User: The target is a phosphoglycerate mutase family protein from Aquincola.

Target sequence: MTHIMLIRHAEKPEDEADLSLSPRGWQRAGALVRFFAPVDAAAVRRHIEQPGHVFAARATDEHPSPRPRLTVEPLAEELGLQVDERFSASEPVSHVAQVLRLLSGPVVVSWRHDELPALANALLGREEAPTRWPDHRFDLVWVVHRTPGGWNFTQVPQRVLPGDATQGIARRLRSAAA

Starting minibinder: MEWDDMSEETFKELLEWLQDQAENGPSGDDPDEAYWAAWILKEDSDSPEVDRLYRRFKRRRRR

Modelled complex:
Amino acid sequence: MTHIMLIRHAEKPEDEADLSLSPRGWQRAGALVRFFAPVDAAAVRRHIEQPGHVFAARATDEHPSPRPRLTVEPLAEELGLQVDERFSASEPVSHVAQVLRLLSGPVVVSWRHDELPALANALLGREEAPTRWPDHRFDLVWVVHRTPGGWNFTQVPQRVLPGDATQGIARRLRSAAA
Amino acid sequence: MEWDDMSEETFKELLEWLQDQAENGPSGDDPDEAYWAAWILKEDSDSPEVDRLYRRFKRRRRR
């Protein structure tokens, strides 16, 4: 069965000129290695599988930050994989979903939060994911996976750094004050 | 590369955190955090201190 594990890129610096990750963001990128590829079988998280493919939204003139790739570079290095950047976040989600669904083995996808709900729903073939990935969450995995009953959606908190939340995102988010 | 835009503030903060990990032991639930932070800094710096920290945490990784 194929697990497609969607994440937002890791934390960004306060300095907008710094297109890389913040110190906490780099700590997250490193911690994701053992999150997705645990050494000890007892550390395996439910619904999380070691990926055979790693995708990241490609930087473009419109969105020049390489943070999606940076977030998964330690993971890709450990596993001997290349980060697949064939798609930017501007690619139609139906095309991205079609390619991802056809891959053999588990997939990690590092993306931008604005586009994650549409991508998740395209993978599911229905409207089920929360309508928004909140601006302050960097610590979650949305898992889309095939079962005998069809494609299912599950949220897995990462819980890899101090202060990470223990809960997913409510499917019907209330508006936050601006 | 893309992280050649890492600010001096970010570099310094990561290095200080890494030095603390060497002195006081790894924090958090993933002991590899320090190794990967050192790996990132080593990609960005020829500093002998960074190289020493990288080698130290490379030897201490669980495999």

Advisor: Every structure and binding outcome here comes from computation, with nothing measured.

User: The starting binder has no reliable pose, so its E33, in helix 2, has no known contacts. Is binding better after E33T?

Advisor: Yes, far better by prediction, and this mutant becomes the reference. A pose emerges with T33 against target Q27. A small, neutral side chain probably fits where a long, charged one cannot.

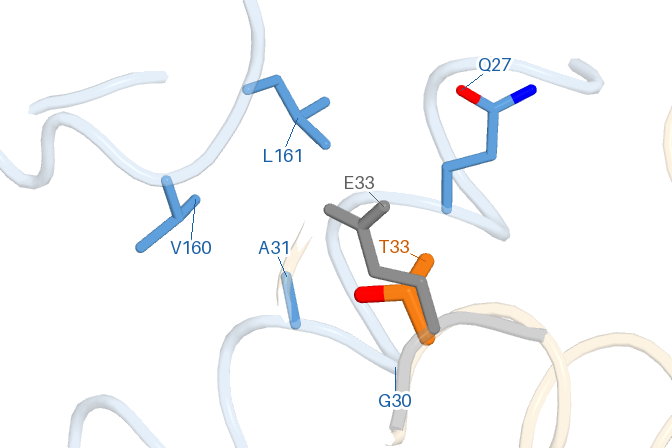
E33T near target Q27, G30 and A31, with the old side chain gray, the new one orange and target residues blue. Throughout, dashed lines are the polar contacts of just the one model drawn; some don't hold up in repeat predictions, and the text doesn't count them.

User: Binder R62, in the C-terminal tail, makes a backbone hydrogen bond to target R34. Imagine a version differing only by R62L. How would its affinity compare?

Advisor: Predicted affinity is comparable, so the reference stays. L62 makes no lasting contact, and binder W3 shifts from target E73 to P66. The arginine seems dispensable here.

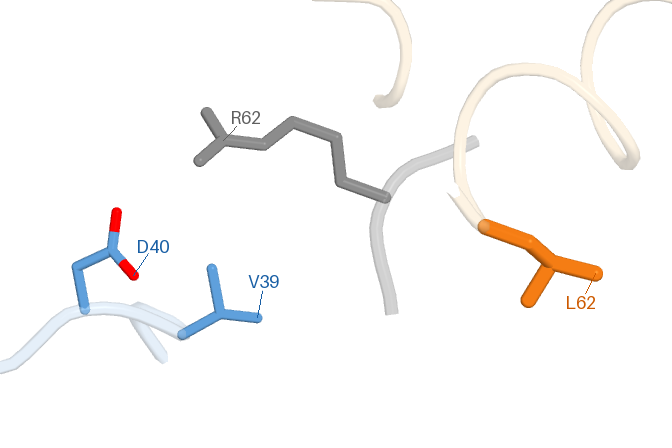
R62L near target V39 and D40.

User: Binder L14, in helix 1, rests on target P23 and W26. In helix 2, D30 grazes target A31 and R34, and I40 touches W26. Binder R61 forms a salt bridge with target E78 but lies near the like-charged R34. Does L14E/D30L/I40V/R61Y hurt binding?

Advisor: Yes, badly in the prediction, and it is dropped. No dependable pose remains. Putting a charge on the nonpolar P23 and W26 patch is a plausible cause, but the mutations cannot be separated.

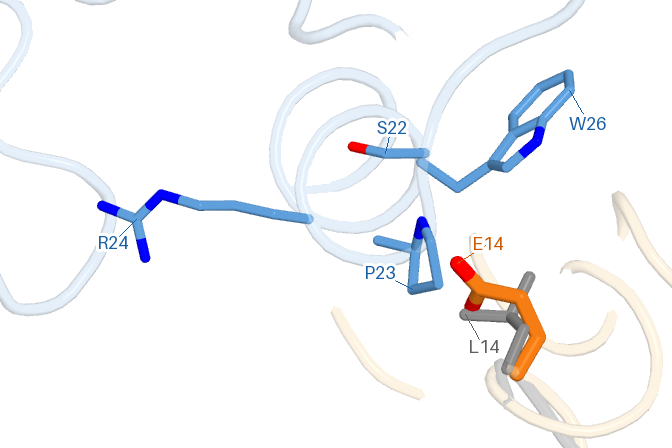
L14E near target P23 and W26, with the mutant laid onto the reference pose.

User: The binder's first residue, M1, leans on target R69. Is binding better after M1K?

Advisor: No, it is predicted to be unchanged, and M1 stays. K1 has no steady partner, suggesting that the methionine contact adds little.

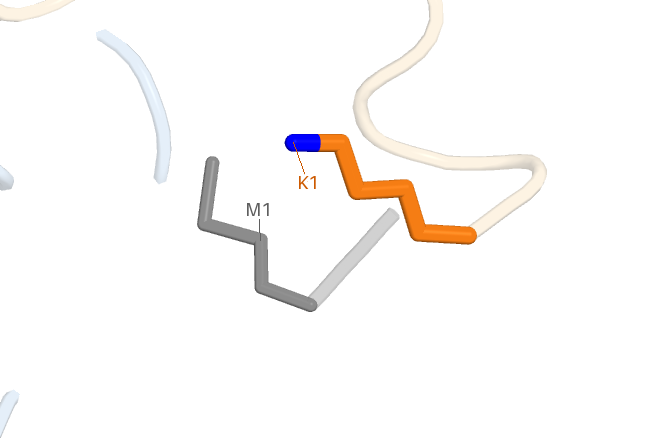
M1K, with the old binder laid onto the new pose and no target residue close enough to draw.

User: Binder W17, in helix 1, lies against target Q27. How would affinity compare with W17E alone?

Advisor: Expected affinity is far lower, so W17 is kept. The pose becomes uncertain. Glutamate probably cannot replace the broad ring that covers Q27 and may also support the binder's fold.

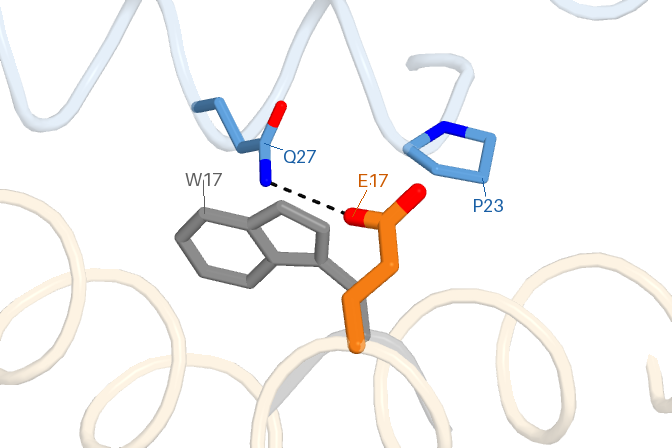
W17E near target P23 and Q27.

User: Does R61H, at the binder arginine that pairs with target E78, hurt binding?

Advisor: Yes, the predicted loss is large, and the reference stands. H61 hydrogen-bonds to E78, and binder W39 gains contact with target E73. The short, mostly neutral histidine apparently offers too little to replace the salt bridge.

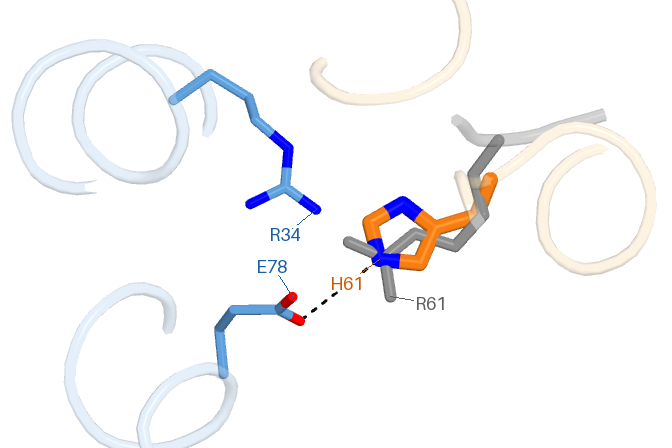
R61H near target R34 and E78.

User: Binder W17 covers target Q27, and R62 has its backbone bond to target R34. Is binding better after W17F/R62K?

Advisor: No, it is predicted to be worse, and neither is kept. F17 still touches Q27, while K62 only brushes R34. Added contacts, binder S7 with target D18 and binder W39 with target E73, do not compensate. Since R62L was tolerated, the smaller ring at 17 is the likelier cause, though it is not tested alone.

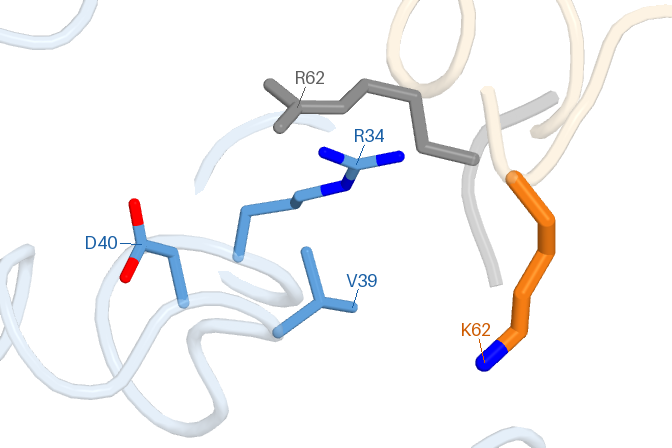
R62K near target R34, V39 and D40.

User: Binder S7, in the N-terminal loop, touches and hydrogen-bonds to target D18. W36, in helix 2, sits against target G30, V33, P74, E77 and E78. How would a version with S7Y/W36D compare?

Advisor: Its computed affinity is much lower, and it is discarded. No reliable pose survives. W36D is the natural suspect, since it removes a large buried ring and places an acid near two target glutamates, but S7Y may contribute.

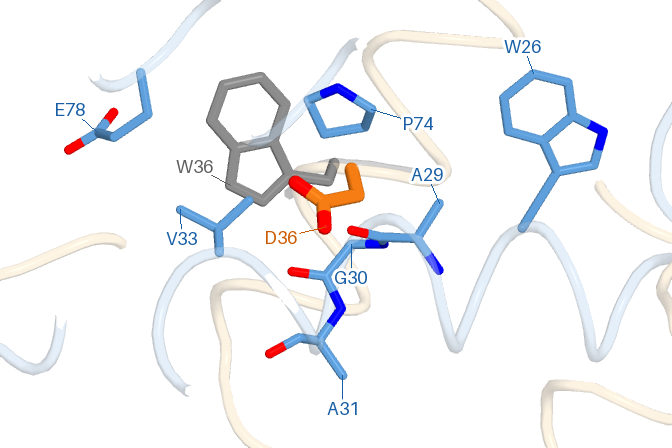
W36D near target G30, V33, P74 and E78, with the mutant laid onto the reference pose.

User: Binder M6, in the same loop as S7, contacts target W26. Does M6P hurt binding?

Advisor: Yes, predicted binding falls sharply, so M6 stays. P6 still touches W26, but binder W3 leaves target W26 and E73 for L19 and P66, and binder T10 loses its hydrogen bond to target D18. Proline's rigid backbone likely redirects the loop.

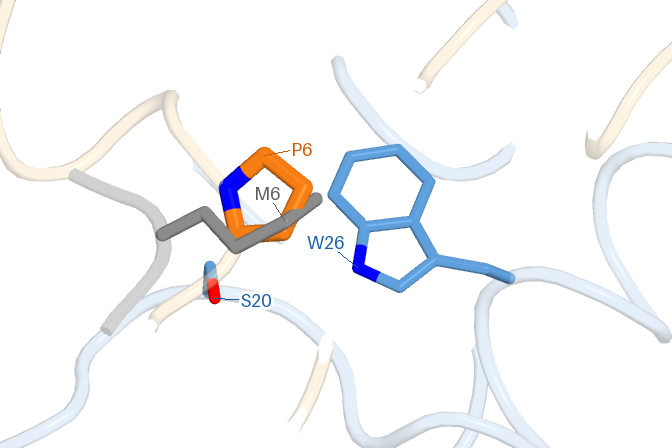
M6P near target S20 and W26.

User: Binder T33 sits on target Q27. Is binding better after T33D?

Advisor: No, it is modelled as far worse, and threonine remains. The pose is lost. Aspartate is about threonine's size and fares poorly like the original glutamate, which suggests that negative charge is the problem here.

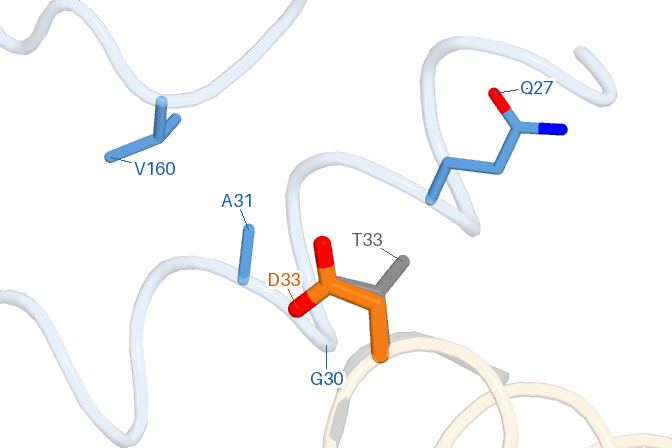
T33D near target Q27, G30 and A31.

User: Binder M1 touches target R69, I40 touches target W26, and the tail's R63 forms a salt bridge with target E78. Binder E43, in helix 2, has no regular partner. How would affinity compare with M1E/I40M/E43G/R63Q?

Advisor: It is predicted to be far lower, and the reference holds. M40 reaches target W26 and P74, but E1 hardly meets R69, G43 and Q63 make no stable contact, and binder W3 loses target E73. The broken salt bridge or a helix loosened by glycine could be responsible, but no mutation is isolated.

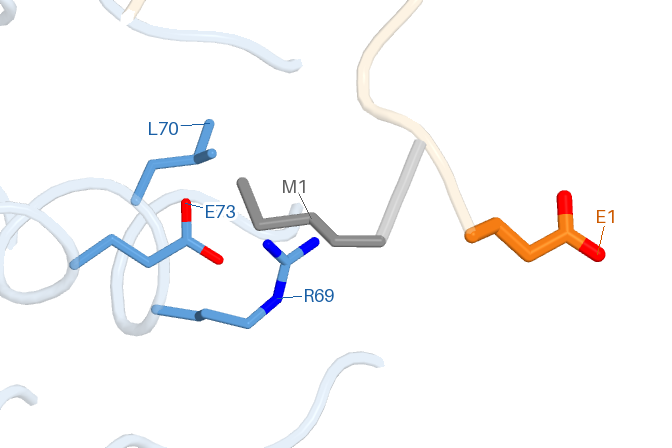
M1E near target R69, L70 and E73.

User: Does L14V, at the binder leucine resting on target P23 and W26, hurt binding?

Advisor: Yes, severely in the prediction, so L14 is retained. There is no trustworthy pose. Valine is also nonpolar, but it is shorter and less suited to a helix, so leucine's reach and shape probably matter.

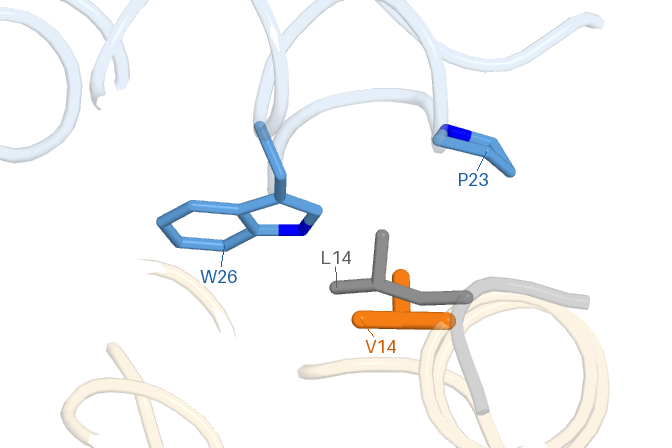
L14V near target P23 and W26.

User: Binder D30 only skims target A31 and R34. Is binding better after D30T?

Advisor: No, predicted binding is about the same, and the reference is unchanged. T30 makes no persistent contact, as suits a position at the rim.

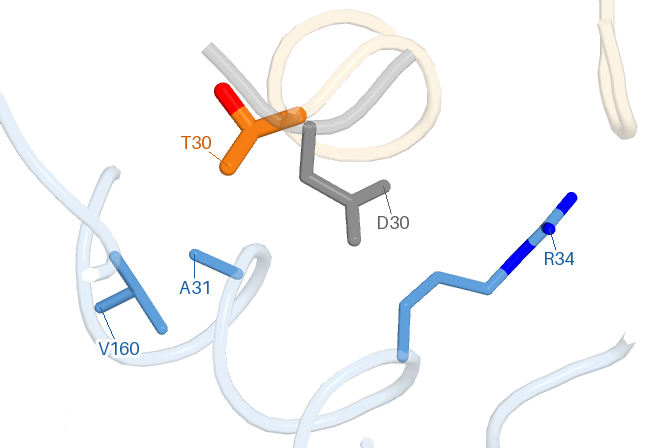
D30T near target A31 and R34.

User: Binder Q21, in helix 1, has no steady contact. D32, in helix 2, lies against target R34 and forms a salt bridge with it. How would a version with Q21I/D32S compare?

Advisor: Expected affinity is similar, and it is not adopted. I21 stays clear of the target, and S32 touches R34 without the charge pairing. Binder T33 gains target A31, while binder T10 loses its bond to target D18. The salt bridge appears nonessential, unless other changes offset its loss.

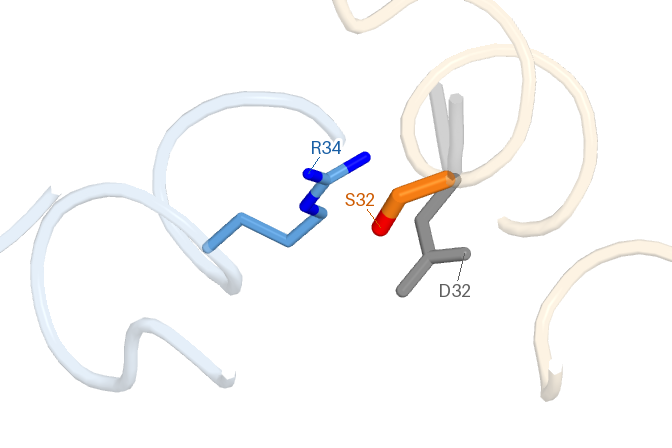
D32S beside target R34.

User: In the binder's N-terminal loop, W3 lies on target W26, L70 and E73, while D4 has no lasting contact. Does W3R/D4F hurt binding?

Advisor: No, it is predicted to help, and this mutant becomes the reference. R3 forms salt bridges with target E73 and E77 and a backbone hydrogen bond to R69. F4 settles on target W26 and E73, with a backbone bond to S20. Again binder T33 gains A31 and T10 loses D18. The pair seems to divide the work, with one residue matching the acids and the other taking over the aromatic packing, though neither is tested alone.

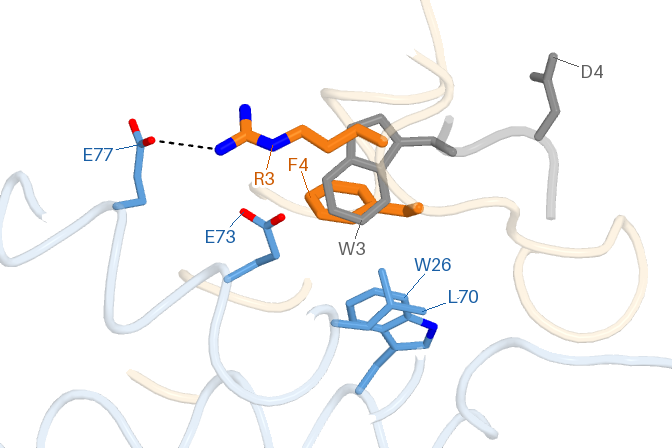
W3R/D4F near target W26, L70, E73 and E77.

User: Binder D5 grazes target S20, F11 in helix 1 has no steady contact, and I40 now touches target W26 and P74. Binder R61 still pairs with target E78 beside R34. Is binding better after D5N/F11I/I40M/R61Y?

Advisor: Better, yes, by prediction, and all of them enter the reference. N5 and I11 remain marginal, but M40 extends to target A29. Y61 packs against and hydrogen-bonds to both target R34 and E78, without arginine's charge repulsion. Binder F4 gains target L70, R62 and R63 bond to target R34 and E78 respectively, and S7 loses its bond to target D18.

M40 and Y61 are plausible contributors, but neither is isolated. Each also appeared in a much poorer mutant, so a losing combination need not condemn all its members.

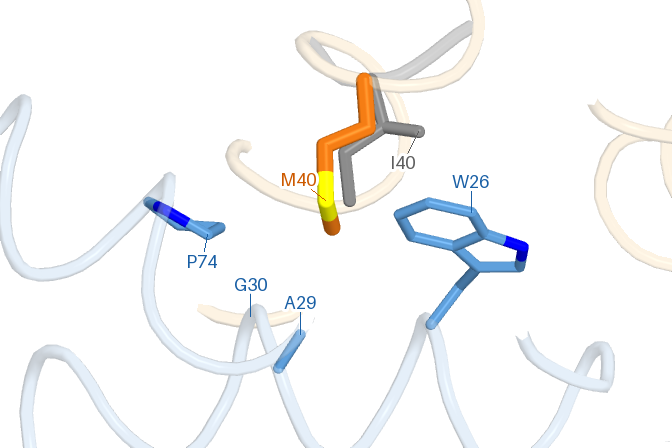
I40M near target W26, A29, G30 and P74.

User: Binder A37, in helix 2, makes no consistent contact. How would affinity compare with only A37V?

Advisor: Predicted affinity is higher, making this the new reference. V37 reaches target Q27, and binder L14 gains contact with target P23. The added methyl groups probably fill a small gap.

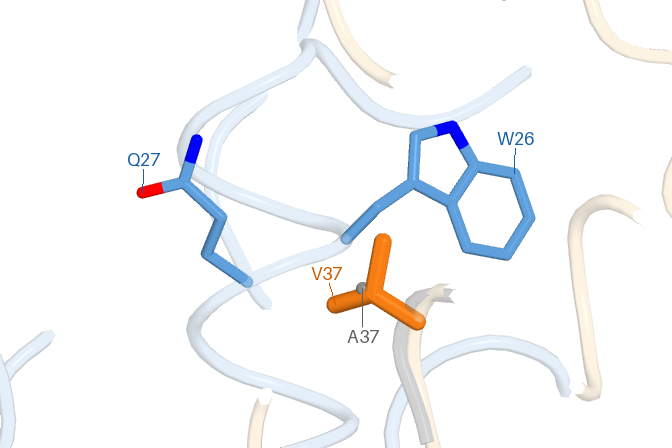
A37V near target W26 and Q27.

User: Binder V37 now touches target Q27. Does V37I hurt binding?

Advisor: No, computed binding is essentially unchanged, and valine stays. I37 contacts target W26 as well as Q27, but binder M40 loses target A29. The extra bulk seems to trade one contact for another.

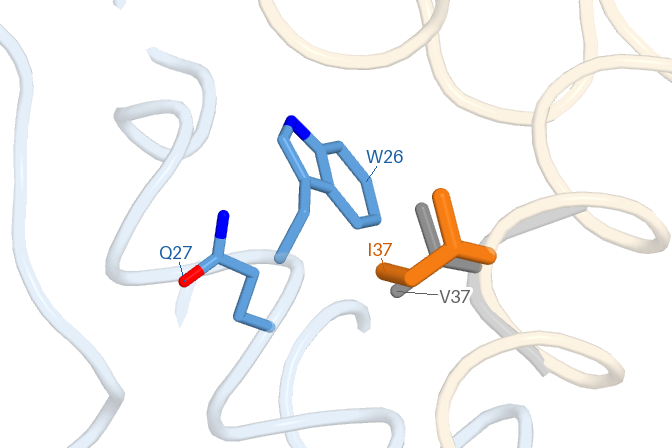
V37I near target W26 and Q27.

User: Which design is best overall?

Advisor: The one carrying W3R/D4F/D5N/F11I/E33T/A37V/I40M/R61Y. It has a confidently modelled interface and is predicted to bind far better than the start.

Final sequence: MERFNMSEETIKELLEWLQDQAENGPSGDDPDTAYWVAWMLKEDSDSPEVDRLYRRFKRRYRR

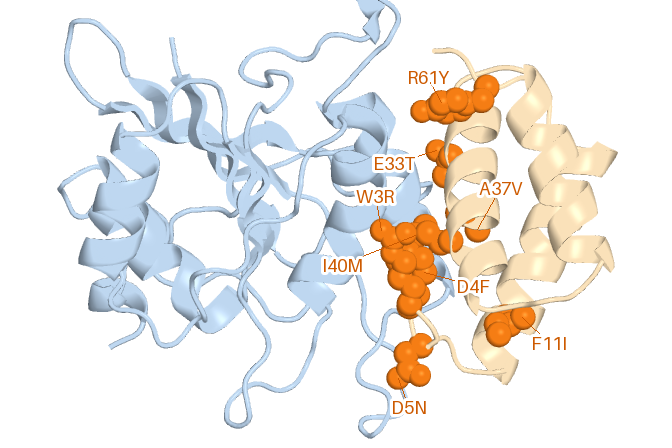
The final complex, with the target pale blue, the binder pale orange and side chains that differ from the start as orange spheres.

User: What does this target want from a binder?

Advisor: The predictions favor close, uncharged packing along the target helix running from P23 to R34. Binder F4, M6, L14 and M40 surround target W26, while W17 and V37 cover target Q27. Binder T33 fits against target G30 and A31, and W36 spans from target G30 and V33 to P74, with W39 alongside. Leucine at 14, tryptophan at 17, a small neutral residue at 33 and valine or isoleucine at 37 have the most direct support.

Around that core, the predictions favor partners for the target's charges: binder R3 for E73, R63 for E78, and Y61 between R34 and E78, although this evidence comes from combined mutations. Binder positions 1, 21, 30, 32 and 62 look more tolerant.

They disfavor acids at binder positions 17 and 33, and probably at 14 and 36, as well as a shorter side chain at 14, proline at 6 and histidine at 61.